# Shaping a nanobody against a speedy protein

The target is speedy protein 1-A-like from Hyperolius riggenbachi, possibly a single domain of it.

Target sequence: MRRAFHKLLDDRAIEIFLQHDGCKRVSDKYLLAMVLVYFSRAGLSIAEYNIRNFYAALFLANQMEEDIPFYYSIFLFADWYFSSEEDFKEATKTLFRRMRFRAWVSREECRHVMKRLSHRGLRRKRMDHHGLAHRDFRMTIEECTAMEPGSGYVCDQCSRSRPRSWCCIMQ

Starting nanobody: QVQLVESGGGLVQPGGRLRLSCAASGFKNFKYITQWYRQSPGTERELVAAILDEVGEADYGDSVKGRFTISRDNAKTTVYLEMNSLKPEDTATYYCSAQKKFFEYWGRGTQVTVSS

In silico complex, binder last:
């Protein structure tokens, strides 16, 4: 399963998407580890480690992990691989059902998966200004709980790496 | 701070109906995945129903499909479980759970008893 996931990350289309997410707001190592967890929970075959399931899983990971999810770059790139927004939503629902609705990933499980992943495309640390507290494994859950949820503030780096500034405004 | 409170449990005859509520308080943004679980003594917790926030999509355990319906109010602060055609096998403590990020919240449960 790790080999199939690493081969998926070698796909040129996915590489271009990951480069486009310059702030790593929607595709840092933590969120990509969650994608692998979802692929495993859904019992995906090697053939199902594909671009459509990558975007569906990444969408779910952002929905579950982020206080203010930012889906614009996911939708922009997913548009090439889905016939409609409804097709994308249906793929997401199908994946969610195949996981038996187990979309929550504990910080400890994610930490464990991240330690076993060593692909070059996974060297992705989210930029500090997008809220990194829940990525700091030295902090206890109680310390993380005491922190304010991340905000949807606009950042210059997101604006320059995307066609529109709203990539950081969604609240 | 953050609390989930179940209500609406009780004693009902076979074939009856009940409506469980899961009220969420202390959340700054109630966009969590919400699930109903149940547990009878001596068994593991069983997933009964789940609802994904924005899509409004729901799924059900095989034993309750067609009889139970999960829904959420417009303010997204309360999740409901409508239980119809209740059977003695549905007797259990019903728990609601809400999950997002590293947060996992559980209510204290509400008892449902189906017997004549």
């Amino acid at each position: 399963m790790r080999r199939a996931f690493h081969k998926l990350l070698d796909d040129r289309a996915i590489e271009i998407f990951l480069q486009h997410d310059g702030c790593k707001r929607v595709s840092d190592k933590y969120l990509l580890a969650m994608v692998l967890v979802y692929f495993s929970r859904a019992g995906l075959s090697i053939a199902e480690y594909n671009i459509r399931n990558f975007y569906a899983a990444l969408f779910l990971a952002n929905q579950m992990e982020e206080d203010i999810p930012f889906y614009y770059s996911i939708f922009l790139f997913a548009d090439w691989y889905f016939s409609s927004e409804e097709d994308f939503k249906e793929a997401t629902k199908t994946l969610f059902r195949r996981m038996r609705f187990r979309a929550w990933v504990s910080r400890e499980e994610c930490r464990h998966v991240m330690k076993r992943l060593s692909h070059r495309g996974l060297r992705r640390k989210r930029m500090d200004h997008h809220g990194l507290a829940h990525r700091d494994f030295r902090m206890t859950i109680e310390e993380c709980t005491a922190m304010e949820p991340g905000s949807g503030y606009v950042c210059d780096q997101c604006s320059r790496s995307r066609p529109r500034s709203w990539c950081c405004i969604m609240q | 701070q953050v609390q989930l409170v179940e209500s609406g449990g009780g004693l009902v005859q076979p074939g009856g109906r009940l409506r469980l509520s899961c009220a969420a308080s202390g959340f700054k943004n109630f966009k969590y995945i919400t699930q109903w679980y149940r547990q009878s003594p001596g068994t593991e917790r069983e997933l009964v129903a789940a609802i994904l926030d924005e899509v409004g999509e729901a799924d059900y355990g095989d034993s309750v499909k067609g009889r139970f319906t999960i829904s959420r109010d417009n303010a997204k602060t309360t999740v409901y479980l409508e239980m119809n055609s209740l059977k003695p096998e549905d007797t259990a403590t019903y728990y609601c759970s809400a999950q997002k990020k590293f947060f996992e919240y559980w209510g204290r449960g509400t008892q449902v008893t189906v017997s004549s």

Every structure and binding effect described here is computed, not measured. Numbering runs sequentially along each chain, without an antibody scheme.

In the starting design, I33 of CDR1 and L52 of CDR2 rest on the target's F96, while the binder's E57 forms salt bridges with target K93 and R97. CDR3 hydrogen-bonds to the backbone of target M64, E66 and W104.

Changes always refer to the binder. Each candidate is built on and compared with the template, the best design so far, and replaces it only by improving on it.

## CDR1 and CDR2 around the target's F96

Problem: Binder I33 lies against target M64 and F96, A58 grazes target F101, and K28 has no steady partner. Would you expect K28Y/I33D/A58K to loosen the hold?

Solution: Yes, it is predicted to loosen, and the candidate cannot be placed reliably. A charged aspartate on a nonpolar patch is a plausible cause, though the changes are not separated.

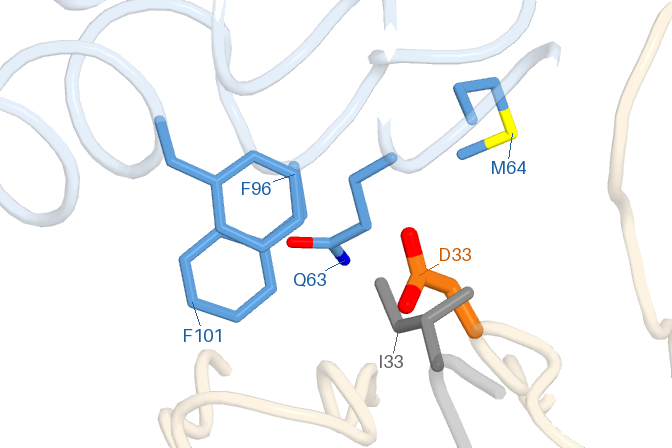
I33D beside target Q63, M64, F96 and F101, with the old side chain gray, the new one orange and target residues blue. Each close-up shows one of several predicted models, with close polar atoms joined by dashes; a bond that most other predictions lack is treated as absent in the text.

Problem: Binder I33 touches target M64 and F96, and V55 touches target K93. How does I33V/V55T compare with the template?

Solution: It probably underperforms, and its position is uncertain. Both changes reduce nonpolar surface, so either could weaken packing.

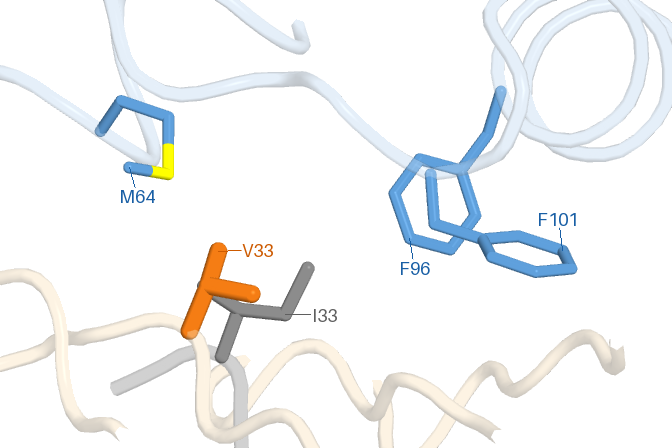
I33V with target M64, F96 and F101.

Problem: Binder D59 sits against target R97 and F101, near I33 on target M64 and F96. Is I33F/D59Y an upgrade or a downgrade?

Solution: A predicted upgrade, and it becomes the template. F33 additionally reaches target A103, while Y59 meets target K93, F96 and F101. The rings may cover this patch better together, although binder Q35 loses its hydrogen bond to the target's F101 backbone.

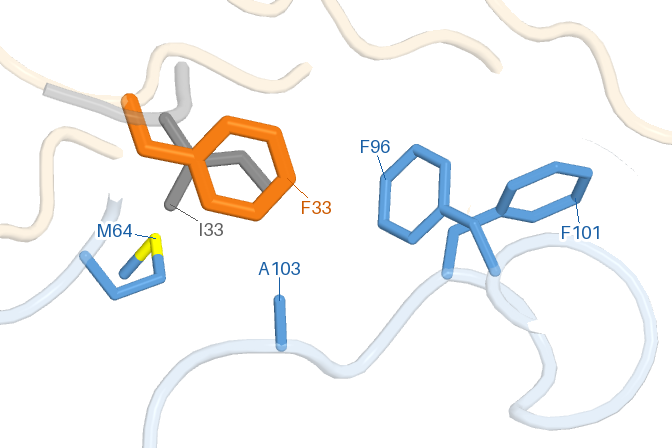
I33F among target M64, F96, F101 and A103.

## CDR3 along the target's W104

Problem: Binder F102 nestles against target H134, I141, C144 and T145. Does F102R impair binding?

Solution: Yes, predicted binding is badly impaired, and no dependable arrangement emerges. A long, charged side chain probably substitutes poorly for a ring on this partly nonpolar surface.

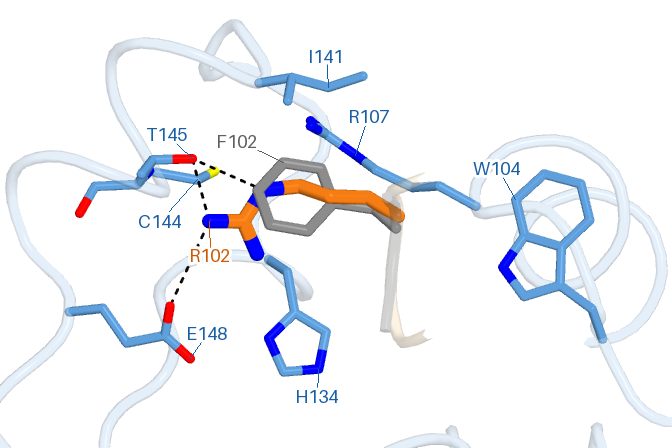
F102R near target H134, I141, C144 and T145.

Problem: Take the same ring, still against target H134, I141, C144 and T145. Is complex formation favoured or disfavoured by F102G?

Solution: Strongly disfavoured in the prediction, again without a settled placement. Glycine has no side chain, and this particular template seems to depend on the ring's packing.

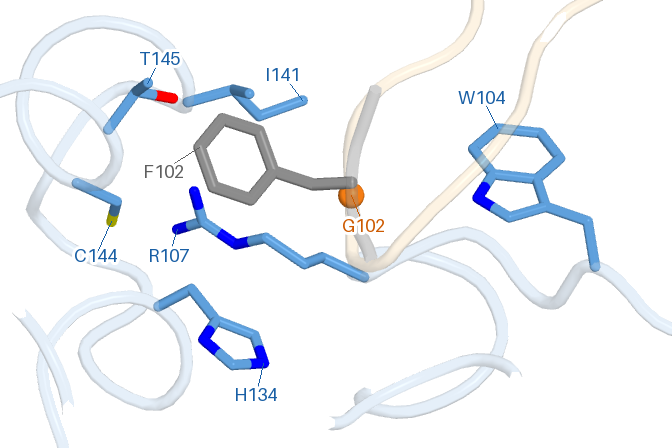
F102G near target H134, I141, C144 and T145.

Problem: Binder E104 leans on target W104. Would you expect E104F to loosen the hold?

Solution: No, the predicted hold is about the same, so the template stays. The new ring also lies on the tryptophan, and binder Q35 regains its hydrogen bond. The contacts do not explain why no gain follows.

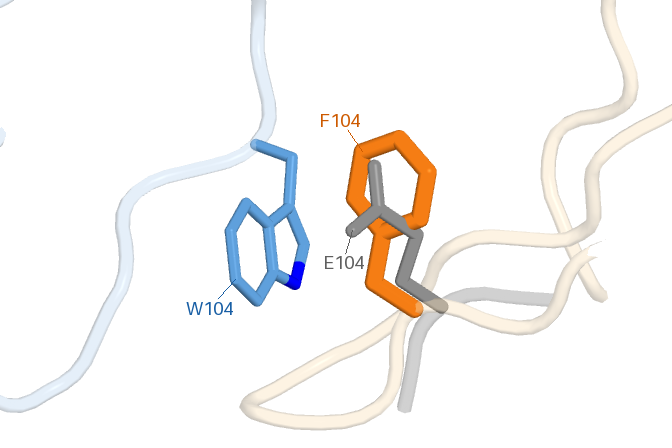
E104F beside target W104.

Problem: Binder E54 rests on target Q63 and Y71, while the side chain of binder F103 only brushes target W104 and T145. How does E54S/F103D compare with the template?

Solution: It probably underperforms by a wide margin, and its placement is unreliable. Exchanging a ring for a charge may unsettle CDR3, but the serine's share is unknown.

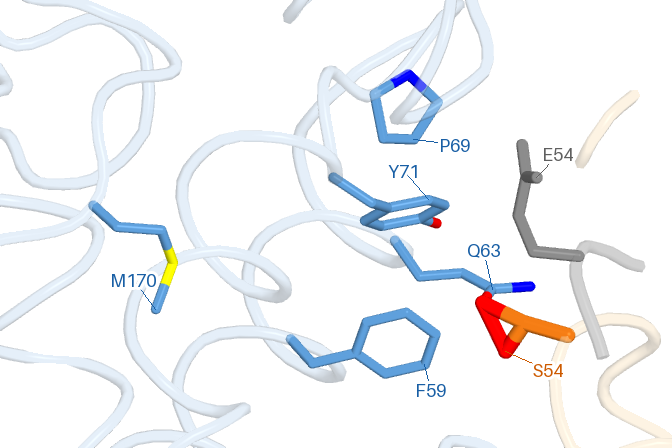
E54S with target F59, Q63, P69 and Y71.

## CDR2 and the target's F101

Problem: Binder Y59 covers target K93, F96 and F101. Is Y59S an upgrade or a downgrade?

Solution: A predicted downgrade. Serine still meets target F96 and F101 but no longer reaches K93. The tyrosine's extra coverage apparently helps while the binder carries F33.

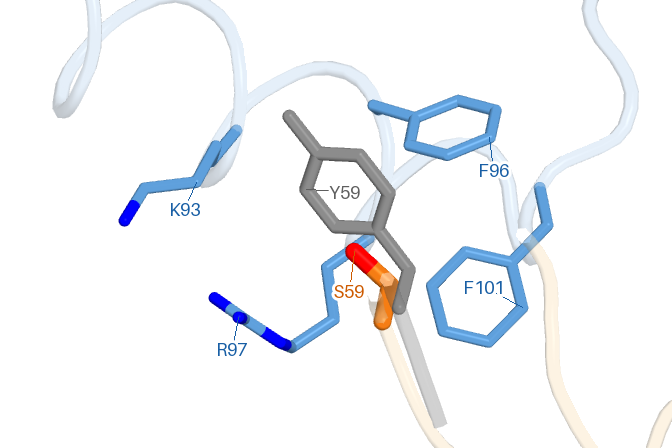
Y59S with target K93, F96, R97 and F101.

Problem: Binder F33 contacts target M64, F96 and A103, Y59 contacts target K93, F96 and F101, and E104 contacts target W104. Does F33L/Y59G/E104F impair binding?

Solution: No, predicted binding improves greatly, and this becomes the template. L33 and F104 keep their predecessors' partners, while G59 hardly meets the target. Binder Q35 and A50 recover their contacts with target F101.

Perhaps shedding bulk lets the binder seat better. E104F alone was neutral, so the other changes probably matter, but neither is isolated.

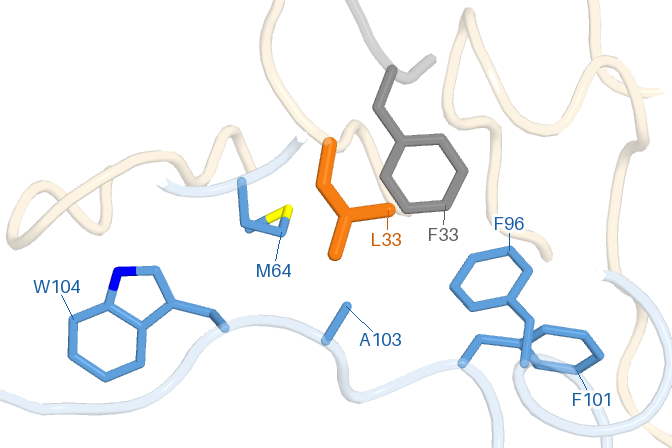
F33L among target M64, F96, F101, A103 and W104.

Problem: Binder A50 sits on target F101, and E54 on target F59, Q63 and Y71. Is complex formation favoured or disfavoured by A50D/E54R?

Solution: Heavily disfavoured in the model, which finds no trustworthy pose. Aspartate would press a charge against an aromatic ring, and arginine adds length and reverses a charge. Either could be responsible.

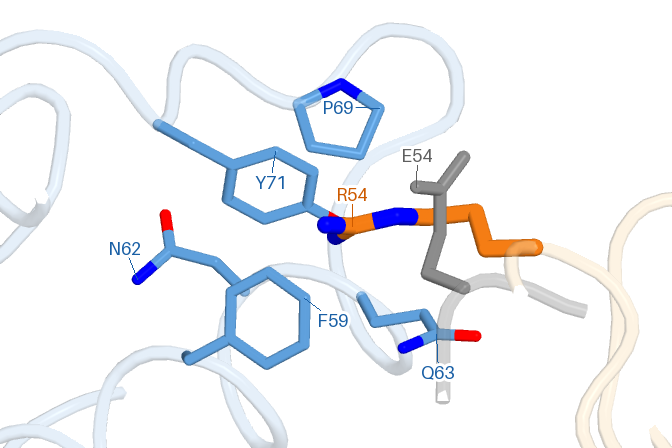
E54R, laid onto the template's pose, with target F59, N62, Q63, P69 and Y71.

## The loops around the target's M64 and D67

Problem: Binder K101 forms a salt bridge with target D67, F102 touches target R107 and H134, and E54 touches target F59, Q63 and Y71. Would you expect E54S/K101S/F102G to loosen the hold?

Solution: No, the predicted hold is essentially unchanged, and the template stays. The salt bridge and the contact with target Y71 vanish, and G102 makes little contact. S101 keeps the backbone hydrogen bonds to target M64 and W104, which may help preserve the fit. Gains and losses could also be cancelling.

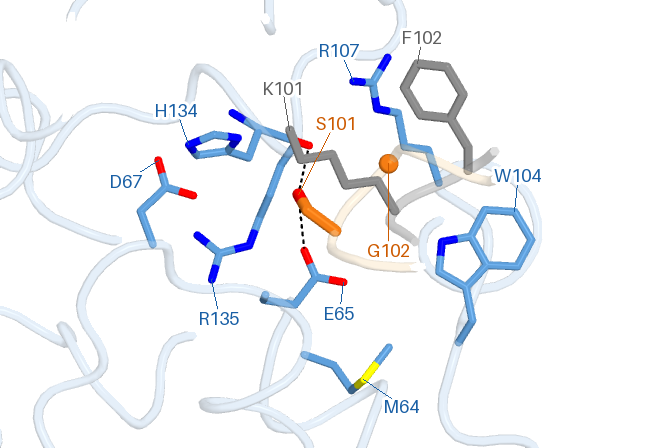
K101S/F102G with target M64, E65, D67, W104, R107 and H134.

Problem: Binder K28 skims target E142, A50 rests on target F101, and K101 pairs with target D67. How does K28E/A50S/K101V compare with the template?

Solution: It probably falls far short. E28 has no steady partner, S50 still touches target F101, and V101 keeps the backbone bonds but not the salt bridge. The previous candidate lost that bridge too, so the contacts do not fully explain the drop. Added negative charge, polarity at 50 or a branched residue at 101 might contribute.

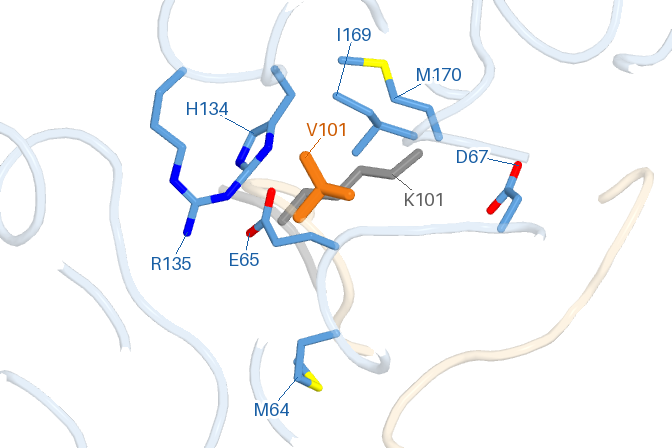
K101V with target M64, E65, D67 and H134.

Problem: Binder V55 touches target K93, and Q99 touches target W104. Is V55I/Q99L an upgrade or a downgrade?

Solution: A predicted downgrade. I55 moves onto target F59, L60 and F96, and L99 stays on the tryptophan. Binder E54 gains a hydrogen bond to target Y71, but Q35 and K100 lose theirs to the backbone of target F101 and Q63. The more hydrophobic pair may shift the binder out of its best fit.

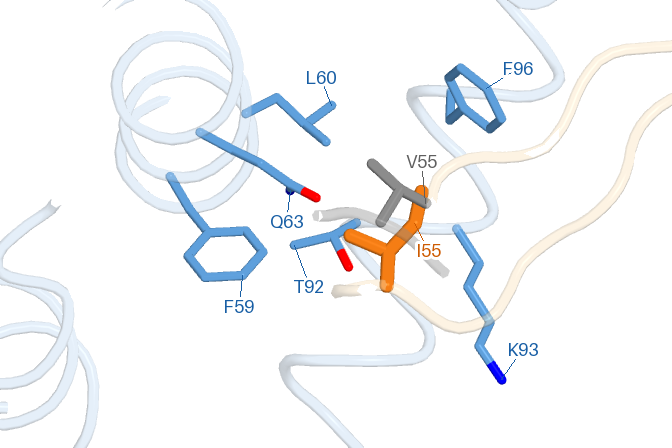
V55I with target F59, L60, Q63, T92, K93 and F96.

Problem: The methyl group of binder A50 meets target F101. Does A50G impair binding?

Solution: No, predicted binding is left intact, and the template keeps its alanine. The contact disappears, as does binder K100's hydrogen bond to target Q63, so neither seems essential here.

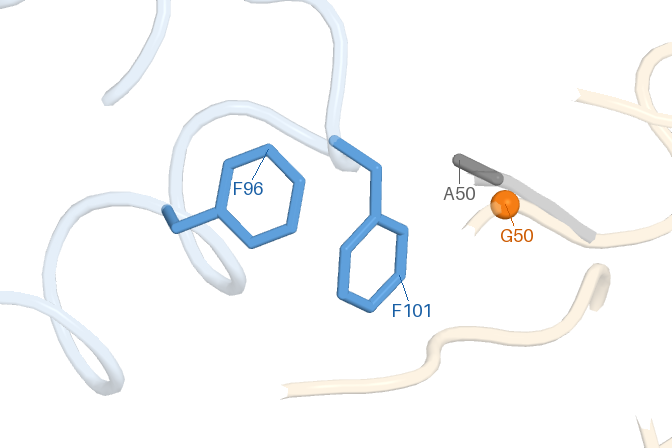
A50G beside target F96 and F101.

Problem: Binder F102 lies against target R107 and H134. Is complex formation favoured or disfavoured by F102G on the current template?

Solution: Favoured in the prediction, and the candidate becomes the template. Glycine scarcely touches the target, but binder F103 now reaches target I141, and V55 gains target T92 and F96. Extra room or flexibility may let the loops settle.

This same change was very costly before L33, G59 and F104 arrived, so its effect depends on its surroundings. Its benefit here also suggests that E54S and K101S together offset it earlier.

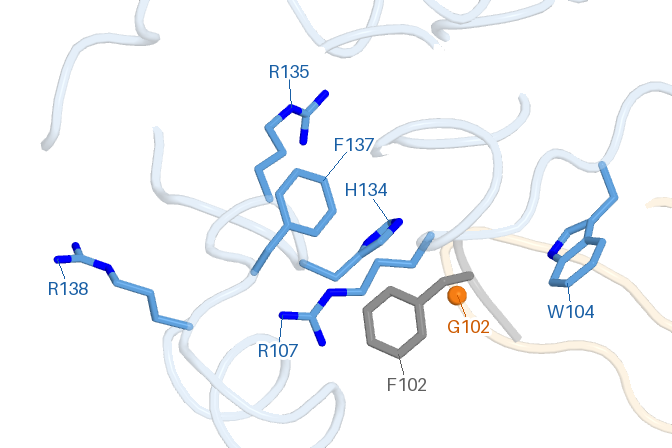
F102G with target W104, R107, H134 and R135.

Problem: Binder K101 lies along target E65 and bridges to D67, while binder F104 rests on target W104. Would you expect K101R/F104W to loosen the hold?

Solution: Yes, it is predicted to loosen. Arginine keeps the salt bridge and backbone bonds, the new tryptophan still meets the target's, and binder V55 loses target F96. The larger side chains may displace the binder, though the contacts single out neither.

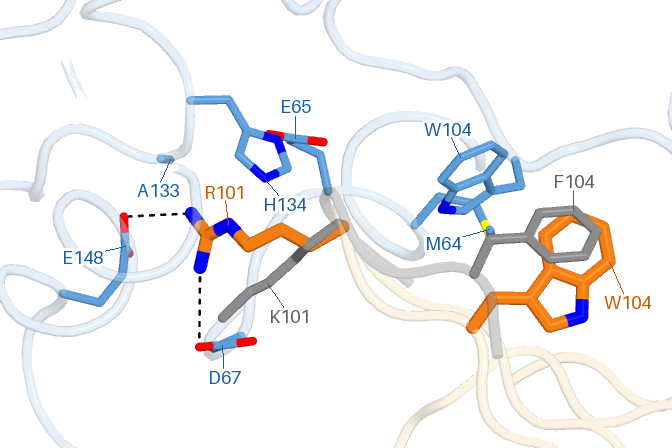
K101R/F104W with target M64, E65, D67, W104 and H134.

## What the target wants

The best design carries I33L/D59G/F102G/E104F relative to the start. It is predicted to bind far better, with a confidently modelled interface.

Final sequence: QVQLVESGGGLVQPGGRLRLSCAASGFKNFKYLTQWYRQSPGTERELVAAILDEVGEAGYGDSVKGRFTISRDNAKTTVYLEMNSLKPEDTATYYCSAQKKGFFYWGRGTQVTVSS

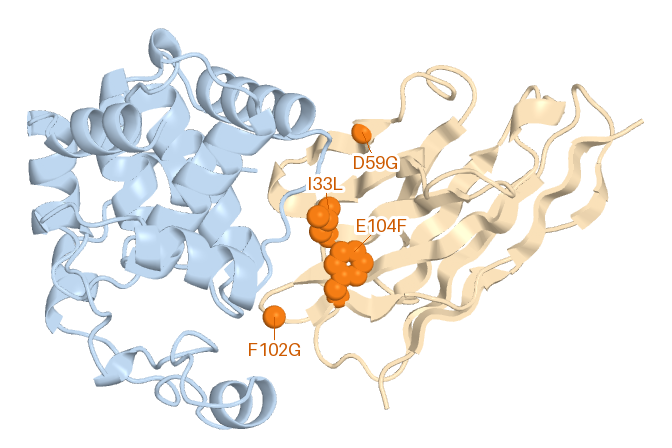
The whole final complex, with the target pale blue, the binder pale orange and side chains that differ from the start as orange spheres.

The predictions favour hydrophobic side chains of moderate size on the target's M64 and F96 patch, supplied by binder L33, L52 and V55. Beside target F101, they favour alanine or glycine at binder position 50, with Q35 bonding to the target's backbone. At the edges, binder E54 lies on target F59, Q63 and Y71, and E57 pairs with target R97.

In CDR3, the best model uses hydrogen bonds from binder K100, K101 and F103 to the target's backbone, and a salt bridge from K101 to target D67. Binder Q99 and F104 cover target W104, and F103 covers target I141 and T145. Glycine suits binder positions 59 and 102 in this combination, although small residues there hurt an earlier template.

The predictions argue against arginine at binder position 102 and, less directly because other changes came along, against aspartate at 33, 50 or 103. They also discourage the bulkier pairs V55I/Q99L and K101R/F104W.